Client: The target is a nitrile hydratase accessory protein from a Gammaproteobacteria bacterium, possibly one domain of it. The binder is a nanobody, and residues are counted straight along each chain, not by an antibody scheme.
Target sequence: MVSTNTSISKFFRNGKEPVFAAPWEAHAFALTVKLYEQGLFSWVEWSNSLGEAIATNAEAPYYESWLEALESLVLEKGVIEAQELMLGIASLKSNH
Starting binder sequence: QVQLVESGGGLVQAGGSLRLSCTASGRTSGLFLTAWFRQAPGKEREFLATVFGLSGSTYYMDSVKGRFTISRDKGKNTVYLQMDSLKPEDTAVYYCTALDLGPDITEYWGQGTQVTVSS

In silico complex, binder last:
């Protein structure tokens, strides 16, 4: 499980505590926060991406729109750089 | 949790084609992305292409763009790498990877499949 700072978590949720229905939502949120902390994108870039994803399908569950926004932003900012940063976050489980 | 198995490698003449498969087994819901890498003897591992789990959007490195196509079959938990116009420089072990957002954020790697392109 990837943990996040409570203050930064509230920042991404406009001052609200995040609420997760499943572990993958928490992990998608945590990944996004960590990539932001590492400088992959700015707050404005994130806010715009999320807003566009929500507007594209207003009936989608919130964290599906969140994940769509993250995918779009990673693609826009650079998949190679994002993958390197994500490796620093993820637990490596390979068949050695 | 997740195991990745590559298949479809082999020996092929320059100019030929191969299709690699990467089949995920175990719990596969929540894969954020799947990617292909390769490593030639004595060289560093090289990223080739990615497909995103939700949107299906793809990204390619310039070295393979236009020759390689990554695609997926959600029903079979399989990602493909179609390799056309192969060159001897494409000779390498090809690895499938996936980033899983399941119980933990985890990167999985397959054991690799050898592709050899002869002149």
């Amino acid at each position: 499980m990837v943990s996040t700072n409570t203050s930064i978590s509230k920042f991404f949720r406009n001052g609200k505590e995040p609420v997760f229905a499943a572990p993958w939502e928490a992990h998608a949120f945590a990944l996004t926060v960590k990539l932001y902390e590492q400088g992959l994108f700015s707050w404005v870039e994130w806010s715009n991406s999320l807003g566009e994803a929500i507007a594209t399908n207003a009936e989608a569950p919130y964290y599906e729109s969140w994940l769509e926004a993250l995918e779009s932003l990673v693609l826009e900012k650079g998949v190679i750089e994002a993958q390197e940063l994500m490796l620093g976050i993820a637990s490596l489980k390979s068949n050695h | 949790q997740v195991q990745l198995v590559e298949s479809g490698g082999g020996l092929v003449q320059a100019g030929g084609s191969l299709r690699l498969s990467c089949t995920a087994s175990g719990r596969t819901s929540g894969l954020f992305l799947t990617a292909w890498f390769r490593q030639a003897p004595g060289k560093e591992r090289e990223f080739l292409a990615t497909v995103f789990g939700l949107s299906g959007s793809t990204y390619y490195m310039d070295s393979v763009k236009g020759r390689f196509t990554i695609s997926r079959d959600k029903g079979k938990n399989t990602v493909y790498l179609q390799m056309d116009s192969l060159k001897p420089e494409d000779t390498a072990v090809y690895y499938c990877t996936a980033l899983d957002l399941g119980p933990d954020i985890t990167e999985y790697w397959g054991q690799g499949t050898q592709v050899t392109v002869s002149s």
How does the starting design sit?

Consultant: All three CDRs take part, mostly against target helices. The binder's Phe32 in CDR1 rests among the target's Leu67, Leu70, Glu71 and Met86. In CDR2, Phe52 meets Glu71, Val74, Leu75 and Val79, while Leu54 covers Leu67 and Glu68. In CDR3, the backbones of Leu101, Gly102 and Pro103 hydrogen-bond to the target's His27, and those of Ile105 and Glu107 pair with its strand at Ser91 and Lys93. Everything we discuss, shapes and binding outcomes alike, is computed from models, not measured.

Client: Take Phe32, in CDR1. In which direction does leucine in place of Phe32 push binding?

Consultant: Downward, by a large predicted margin, so the template keeps Phe32. That aromatic ring touches the target's Leu67, Leu70, Glu71 and Met86; with leucine, the model finds no placement it can trust. A likely reason is that leucine offers less nonpolar surface to this greasy patch.

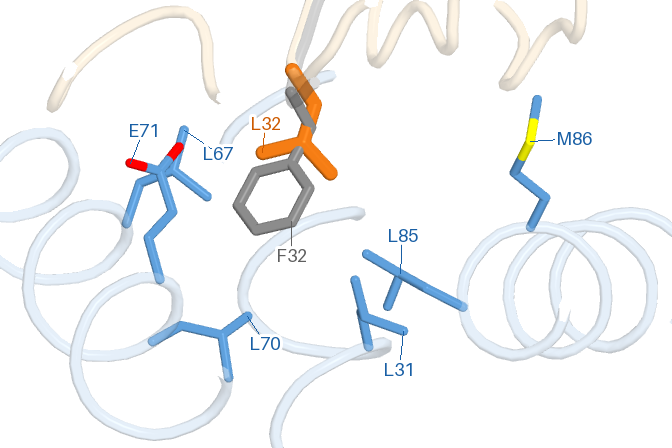
Leucine in place of Phe32, with the old side chain in gray, the new one in orange and target residues including Leu67, Leu70, Glu71 and Met86 in blue. Only one of the repeated predictions is pictured each time, with dashes for its possible hydrogen bonds; the text goes by what most predictions agree on, which may be fewer bonds.

Client: Now the far end of CDR3. How does the mutant with phenylalanine in place of Tyr108 stack up against the template on binding?

Consultant: Roughly level, by prediction, and the template stays as it is. Tyr108 lies against the target's Lys93, whereas Phe108 makes no lasting contact. The edit removes only a hydroxyl, and the lost contact seems to have counted for little.

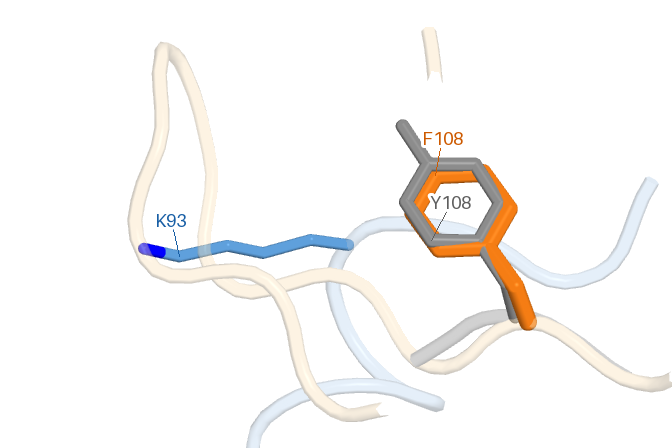
Phenylalanine in place of Tyr108, near the target's Lys93.

Client: Rate arginine in place of Ile105, also in CDR3, as a modification to the binder's binding.

Consultant: Harmful, most likely, and severely so; the template keeps isoleucine. Ile105 touches the target's His27, Leu31 and Ala90, and its backbone pairs with Ser91. The arginine mutant has no dependable modelled position. Presumably a long, charged side chain is a poor substitute for a compact nonpolar one here.

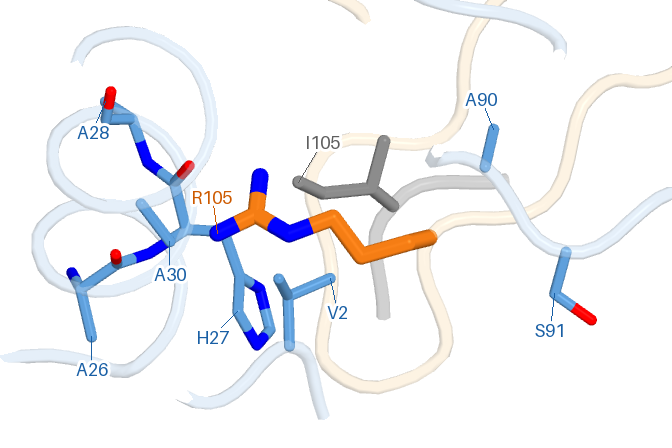
Arginine in place of Ile105, laid onto the earlier design's pose, near the target's His27, Ala90 and Ser91.

Client: Ser57 is in CDR2. Tell me whether arginine in place of Ser57 affects how the binder binds the target.

Consultant: It seems to: predicted binding improves, and Arg57 enters the template. Ser57 only grazes the target's Leu75. Arg57 forms salt bridges with Glu68 and Glu71 and a hydrogen bond with Ser72. Positive charge facing two acidic residues is the probable benefit.

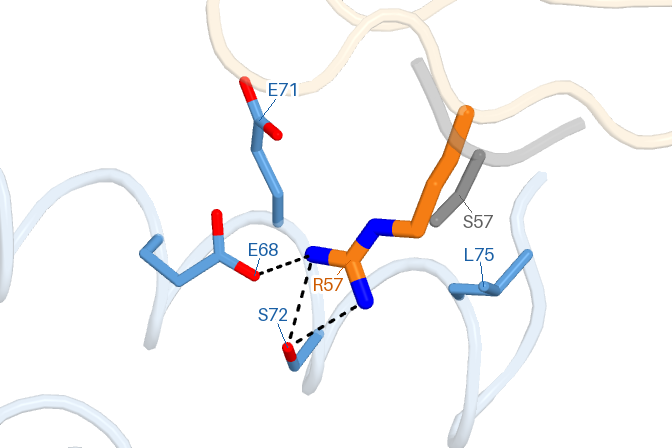
Arginine in place of Ser57, with the target's Glu68, Glu71, Ser72 and Leu75.

Client: Next, three edits at once: isoleucine in place of Leu33 in CDR1, and arginine in place of Leu54 and phenylalanine in place of Tyr59, both in CDR2. Does this mutant bind the target less well than the template?

Consultant: Yes, far less well, by prediction, and none of the three is kept. In the template, Leu33 makes slight contact with the target's Gln83, Leu54 covers Leu67 and Glu68 with a backbone hydrogen bond to Glu71, and Tyr59 rests on Leu75 and Val79. The mutant's placement is too uncertain to say what replaces these contacts. Nor can the loss be assigned to any one edit.

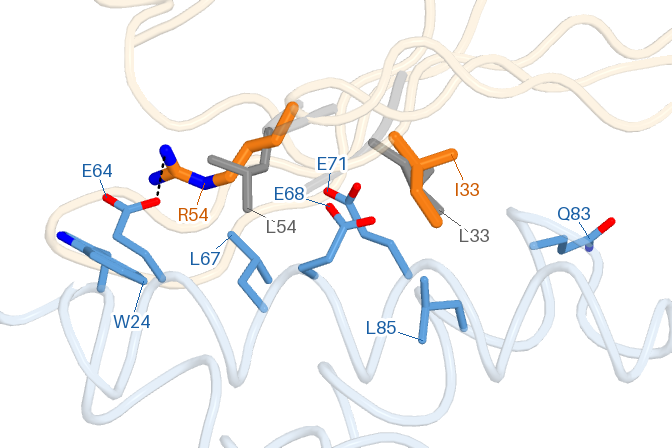
Arginine in place of Leu54 and isoleucine in place of Leu33, near target residues including Leu67, Glu68, Glu71 and Gln83.

Client: Back to CDR3. Assume tyrosine in place of Glu107 were introduced. Is binding to the target predicted to drop?

Consultant: No, it's predicted to rise, and Tyr107 joins the template. Glu107 sets a charged side chain against the target's Leu87. Tyr107 still meets Leu87 and adds Ala90. An uncharged aromatic ring probably suits these nonpolar neighbors better.

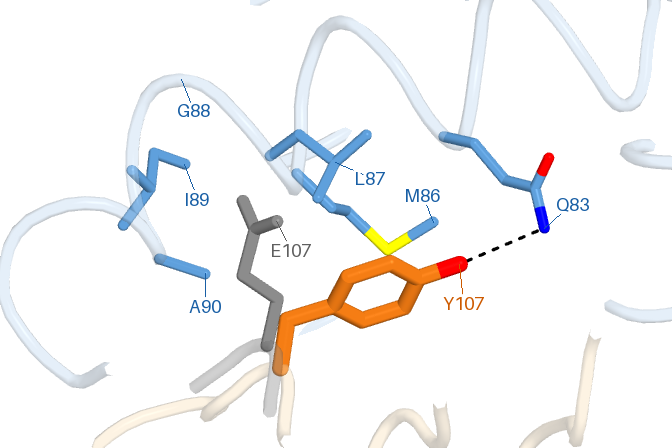
Tyrosine in place of Glu107, with the target's Leu87 and Ala90 among the residues drawn.

Client: In which direction does glycine in place of Asp104, in the same loop, push binding?

Consultant: Upward, the models predict, so Gly104 is carried forward. Asp104 has no lasting contact with the target; Gly104 makes a backbone hydrogen bond to His27. Nearby, Ile105 gains contacts with His27, Ile89 and Ala90, though Phe32, Leu101 and Pro103 each lose one. Removing a charged side chain may let the loop settle more closely, but that is an inference.

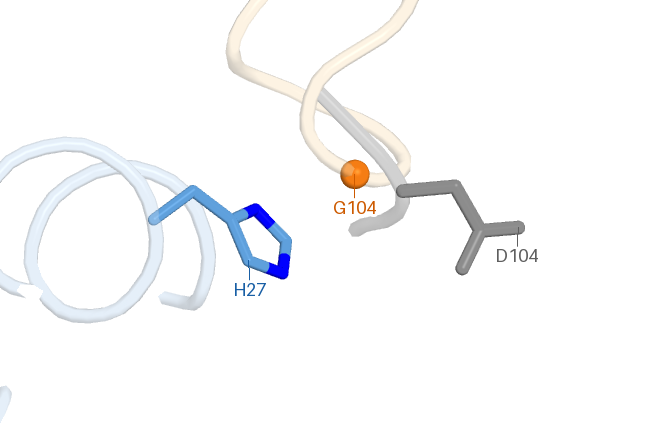
Glycine in place of Asp104, with the old binder laid onto the new pose beside the target's His27.

Client: Leu54 was one of the three edits tested together. How does the mutant with only isoleucine in place of Leu54 stack up against the template on binding?

Consultant: Roughly level, by prediction; the template keeps leucine. Both side chains cover the target's Leu67 and Glu68, and both residues keep the backbone hydrogen bond to Glu71. Isoleucine also touches Glu71, while Arg57 loses its salt bridge there. The two side chains are alike in size and polarity, which fits the small change.

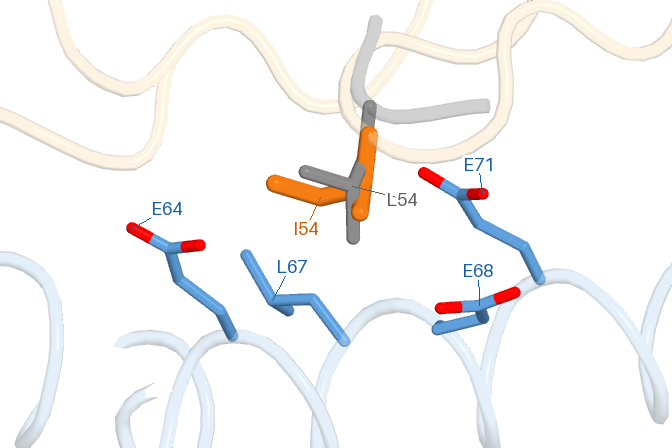
Isoleucine in place of Leu54, near the target's Glu64, Leu67, Glu68 and Glu71.

Client: Rate aspartate in place of Gly102, in CDR3, as a modification to the binder's binding.

Consultant: Neutral, most likely, so the template retains glycine. Gly102 gives a backbone hydrogen bond to the target's His27. Asp102 lacks it and only brushes Pro23 and Trp24, but Pro103 picks up a backbone hydrogen bond to His27. That exchange may explain the balance.

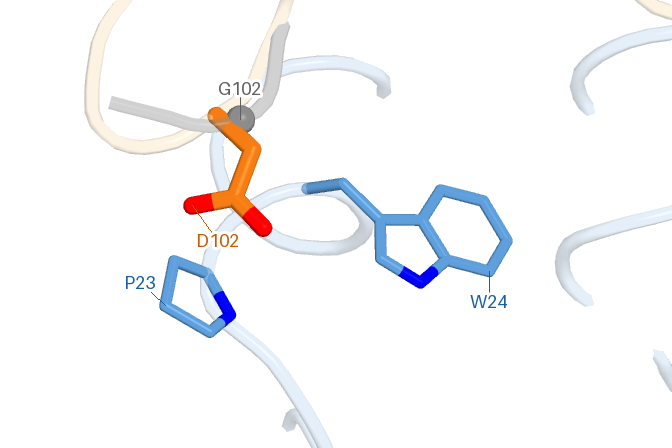
Aspartate in place of Gly102, near the target's Pro23 and Trp24.

Client: Tell me whether leucine in place of Phe52, in CDR2, affects how the binder binds the target.

Consultant: It seems to: predicted binding weakens greatly, and Phe52 stays. Phe52 touches the target's Glu71, Val74 and Leu75; Leu52 keeps the first and last but loses Val74. Arg57 also loses its salt bridge with Glu71. The smaller side chain probably fills this site less well.

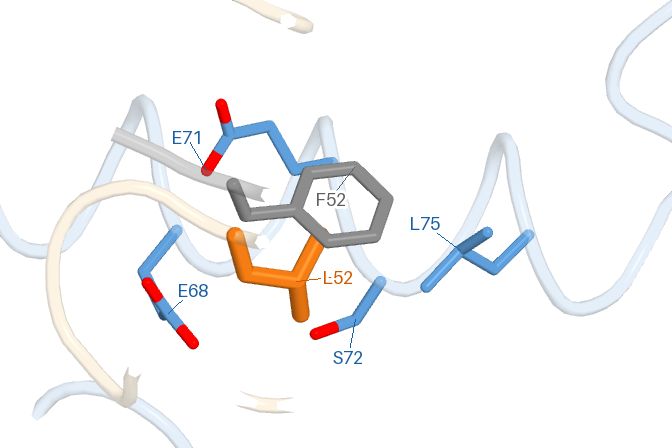
Leucine in place of Phe52, with the old binder laid onto the new pose near the target's Glu71 and Leu75.

Client: Tyr107 is now in the template. Does the mutant with aspartate in place of Tyr107 bind the target less well than the template?

Consultant: Yes, much less well, according to the models, and tyrosine stays. Tyr107 meets the target's Met86, Leu87, Ala90 and Leu92, with backbone pairing to Ser91 and Lys93. Asp107 retains only Leu87 and Ala90, and the pairing goes. Ile105 loses its own pairing with Ser91 too. A small, charged side chain is likely a poor match for this nonpolar group.

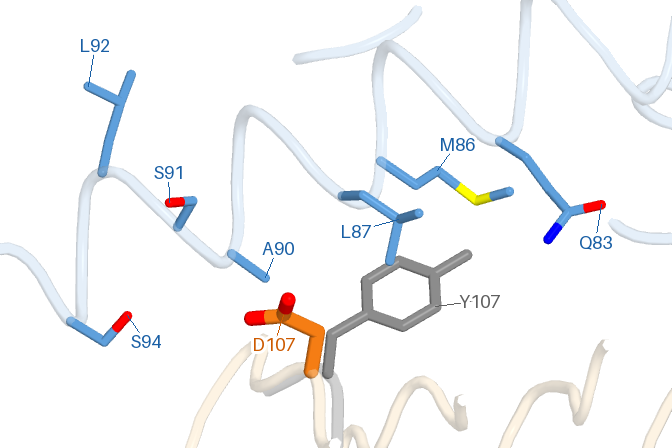
Aspartate in place of Tyr107, with the target's Met86, Leu87, Ala90 and Leu92 among the residues drawn.

Client: Return to Phe32, and assume isoleucine in place of Phe32 were introduced. Is binding to the target predicted to drop?

Consultant: Yes, predicted to drop, and by a lot; the template is unchanged. Phe32 touches the target's Leu67, Leu70, Glu71 and Met86. Ile32 leaves them all for Leu31 and Leu35, and the whole pose shifts. As with leucine, the likely trouble is the loss of the larger aromatic side chain.

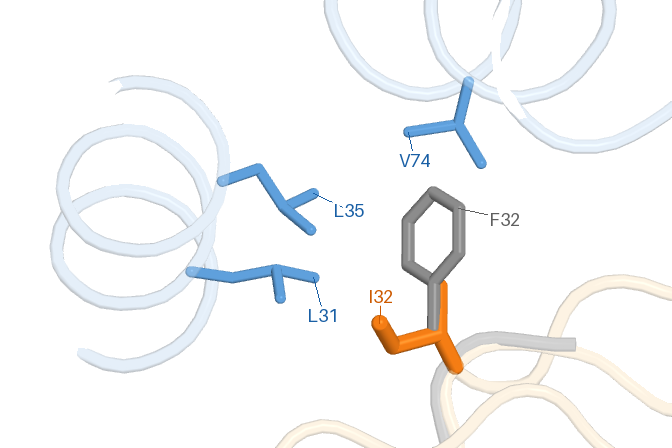
Isoleucine in place of Phe32, with the old binder laid onto the new pose near the target's Leu31 and Leu35.

Client: In which direction does lysine in place of Phe52 push binding?

Consultant: Downward, again by a large predicted margin, so Phe52 remains. Lys52 reaches the target's Glu68, Glu71, Ser72 and Leu75 and hydrogen-bonds to Ser72, but it loses Val74, and the pose shifts. New polar contacts apparently don't make up for the lost aromatic surface.

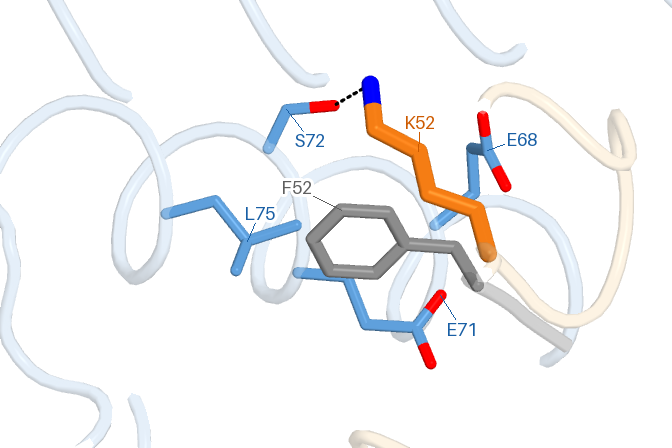
Lysine in place of Phe52, with the old binder laid onto the new pose near the target's Glu68, Glu71, Ser72 and Leu75.

Client: Another set of three: tyrosine in place of Leu33, isoleucine in place of Leu54 and tyrosine in place of Leu99, which is in CDR3. How does this mutant stack up against the template on binding?

Consultant: Ahead of it, by prediction, and all three edits are carried forward. Leu33 barely reaches the target's Gln83 and Met86, while Tyr33 rests firmly on both. Ile54 covers Glu64, Leu67, Glu68 and Glu71. Tyr99 keeps Leu99's contact with Met86, adds Ala90, and its side chain hydrogen-bonds to the backbone of Met86. Isoleucine at 54 was about neutral alone, so the tyrosines may matter more, but they were never tested separately.

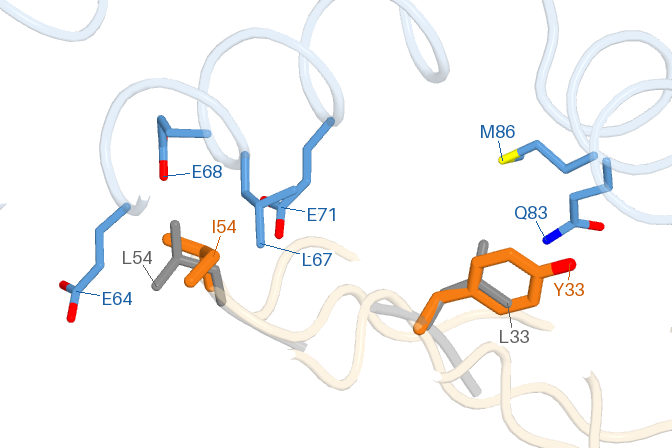
Isoleucine in place of Leu54 and tyrosine in place of Leu33, near target residues including Leu67, Glu71, Gln83 and Met86.

Client: The template has changed since Gly102 was tested. Rate aspartate in place of Gly102 as a modification to this version's binding.

Consultant: Neutral, most likely, as before, and glycine stays. Asp102 now rests more firmly on the target's Pro23 and Trp24, but the backbone hydrogen bond from Gly102 to His27 is gone. The gain and the loss may roughly cancel.

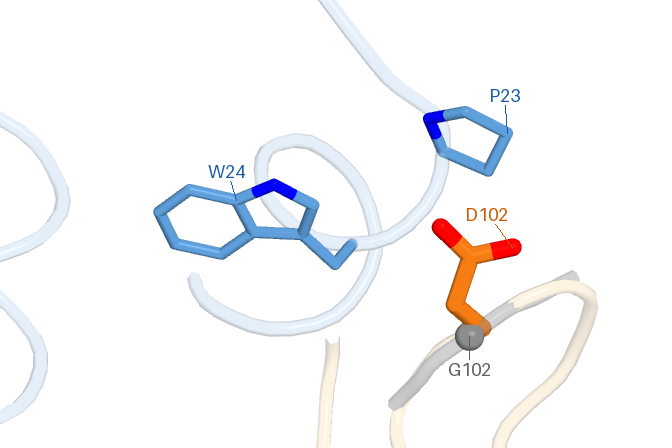
Aspartate in place of Gly102 in the updated template, near the target's Pro23 and Trp24.

Client: Tell me whether tryptophan in place of Gly53, in CDR2, affects how the binder binds the target.

Consultant: It doesn't appear to; the prediction is about level, and Gly53 stays. Its backbone hydrogen bond to the target's Glu71 disappears, and Trp53 merely skims that residue. Ile54 also loses contacts with Glu68 and Glu71, while Phe32 gains Leu31. These contacts don't clearly explain why the result holds steady.

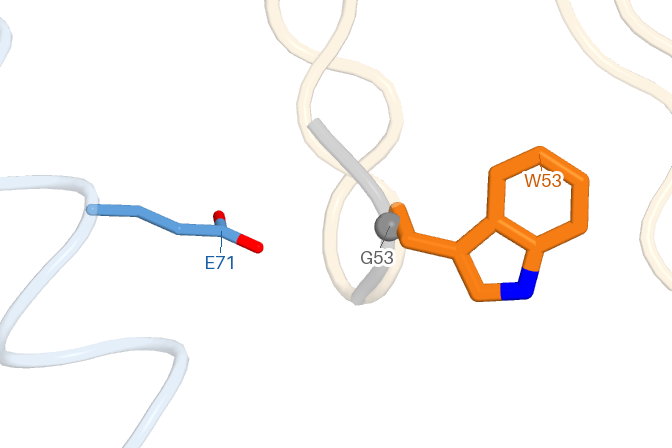
Tryptophan in place of Gly53, near the target's Glu71.

Client: Which design is the overall best, then?

Consultant: The template with Tyr33, Ile54, Arg57, Tyr99, Gly104 and Tyr107, which is predicted to bind far better than the start.
Final binder sequence: QVQLVESGGGLVQAGGSLRLSCTASGRTSGLFYTAWFRQAPGKEREFLATVFGISGRTYYMDSVKGRFTISRDKGKNTVYLQMDSLKPEDTAVYYCTAYDLGPGITYYWGQGTQVTVSS

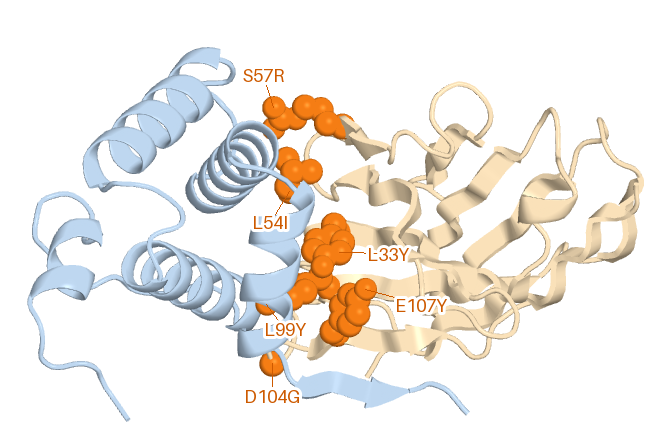
The whole final complex, with the target in pale blue, the binder in pale orange and the side chains that differ from the start as orange spheres.

Client: What does this target want from a binder?

Consultant: The predictions favor large aromatic side chains at binder positions 32 and 52, set against the target's helical patch around Leu67, Leu70, Glu71, Val74 and Leu75. Leucine and isoleucine fail at 32, as do leucine and lysine at 52. Position 54 accepts leucine or isoleucine; arginine there appeared only in a failed set of three, so the case against it is suggestive. At 57, arginine suits the acidic pair Glu68 and Glu71.

In CDR3, the models favor tyrosine at 107, beside Leu87 and Leu92, over glutamate and especially aspartate. Isoleucine at 105 suits His27, Ile89 and Ala90, and arginine should be avoided there. Glycine is preferred to aspartate at 104, while 102 tolerates either. Tyrosines at 33 and 99 look promising around Met86, but their support comes from a combined mutant. Positions 53 and 108 tolerated the single edits tried, so they seem less decisive. Above all, the predictions favor keeping the nonpolar core and the strand pairing at Ser91 and Lys93 intact, and placing positive charge where the target is acidic.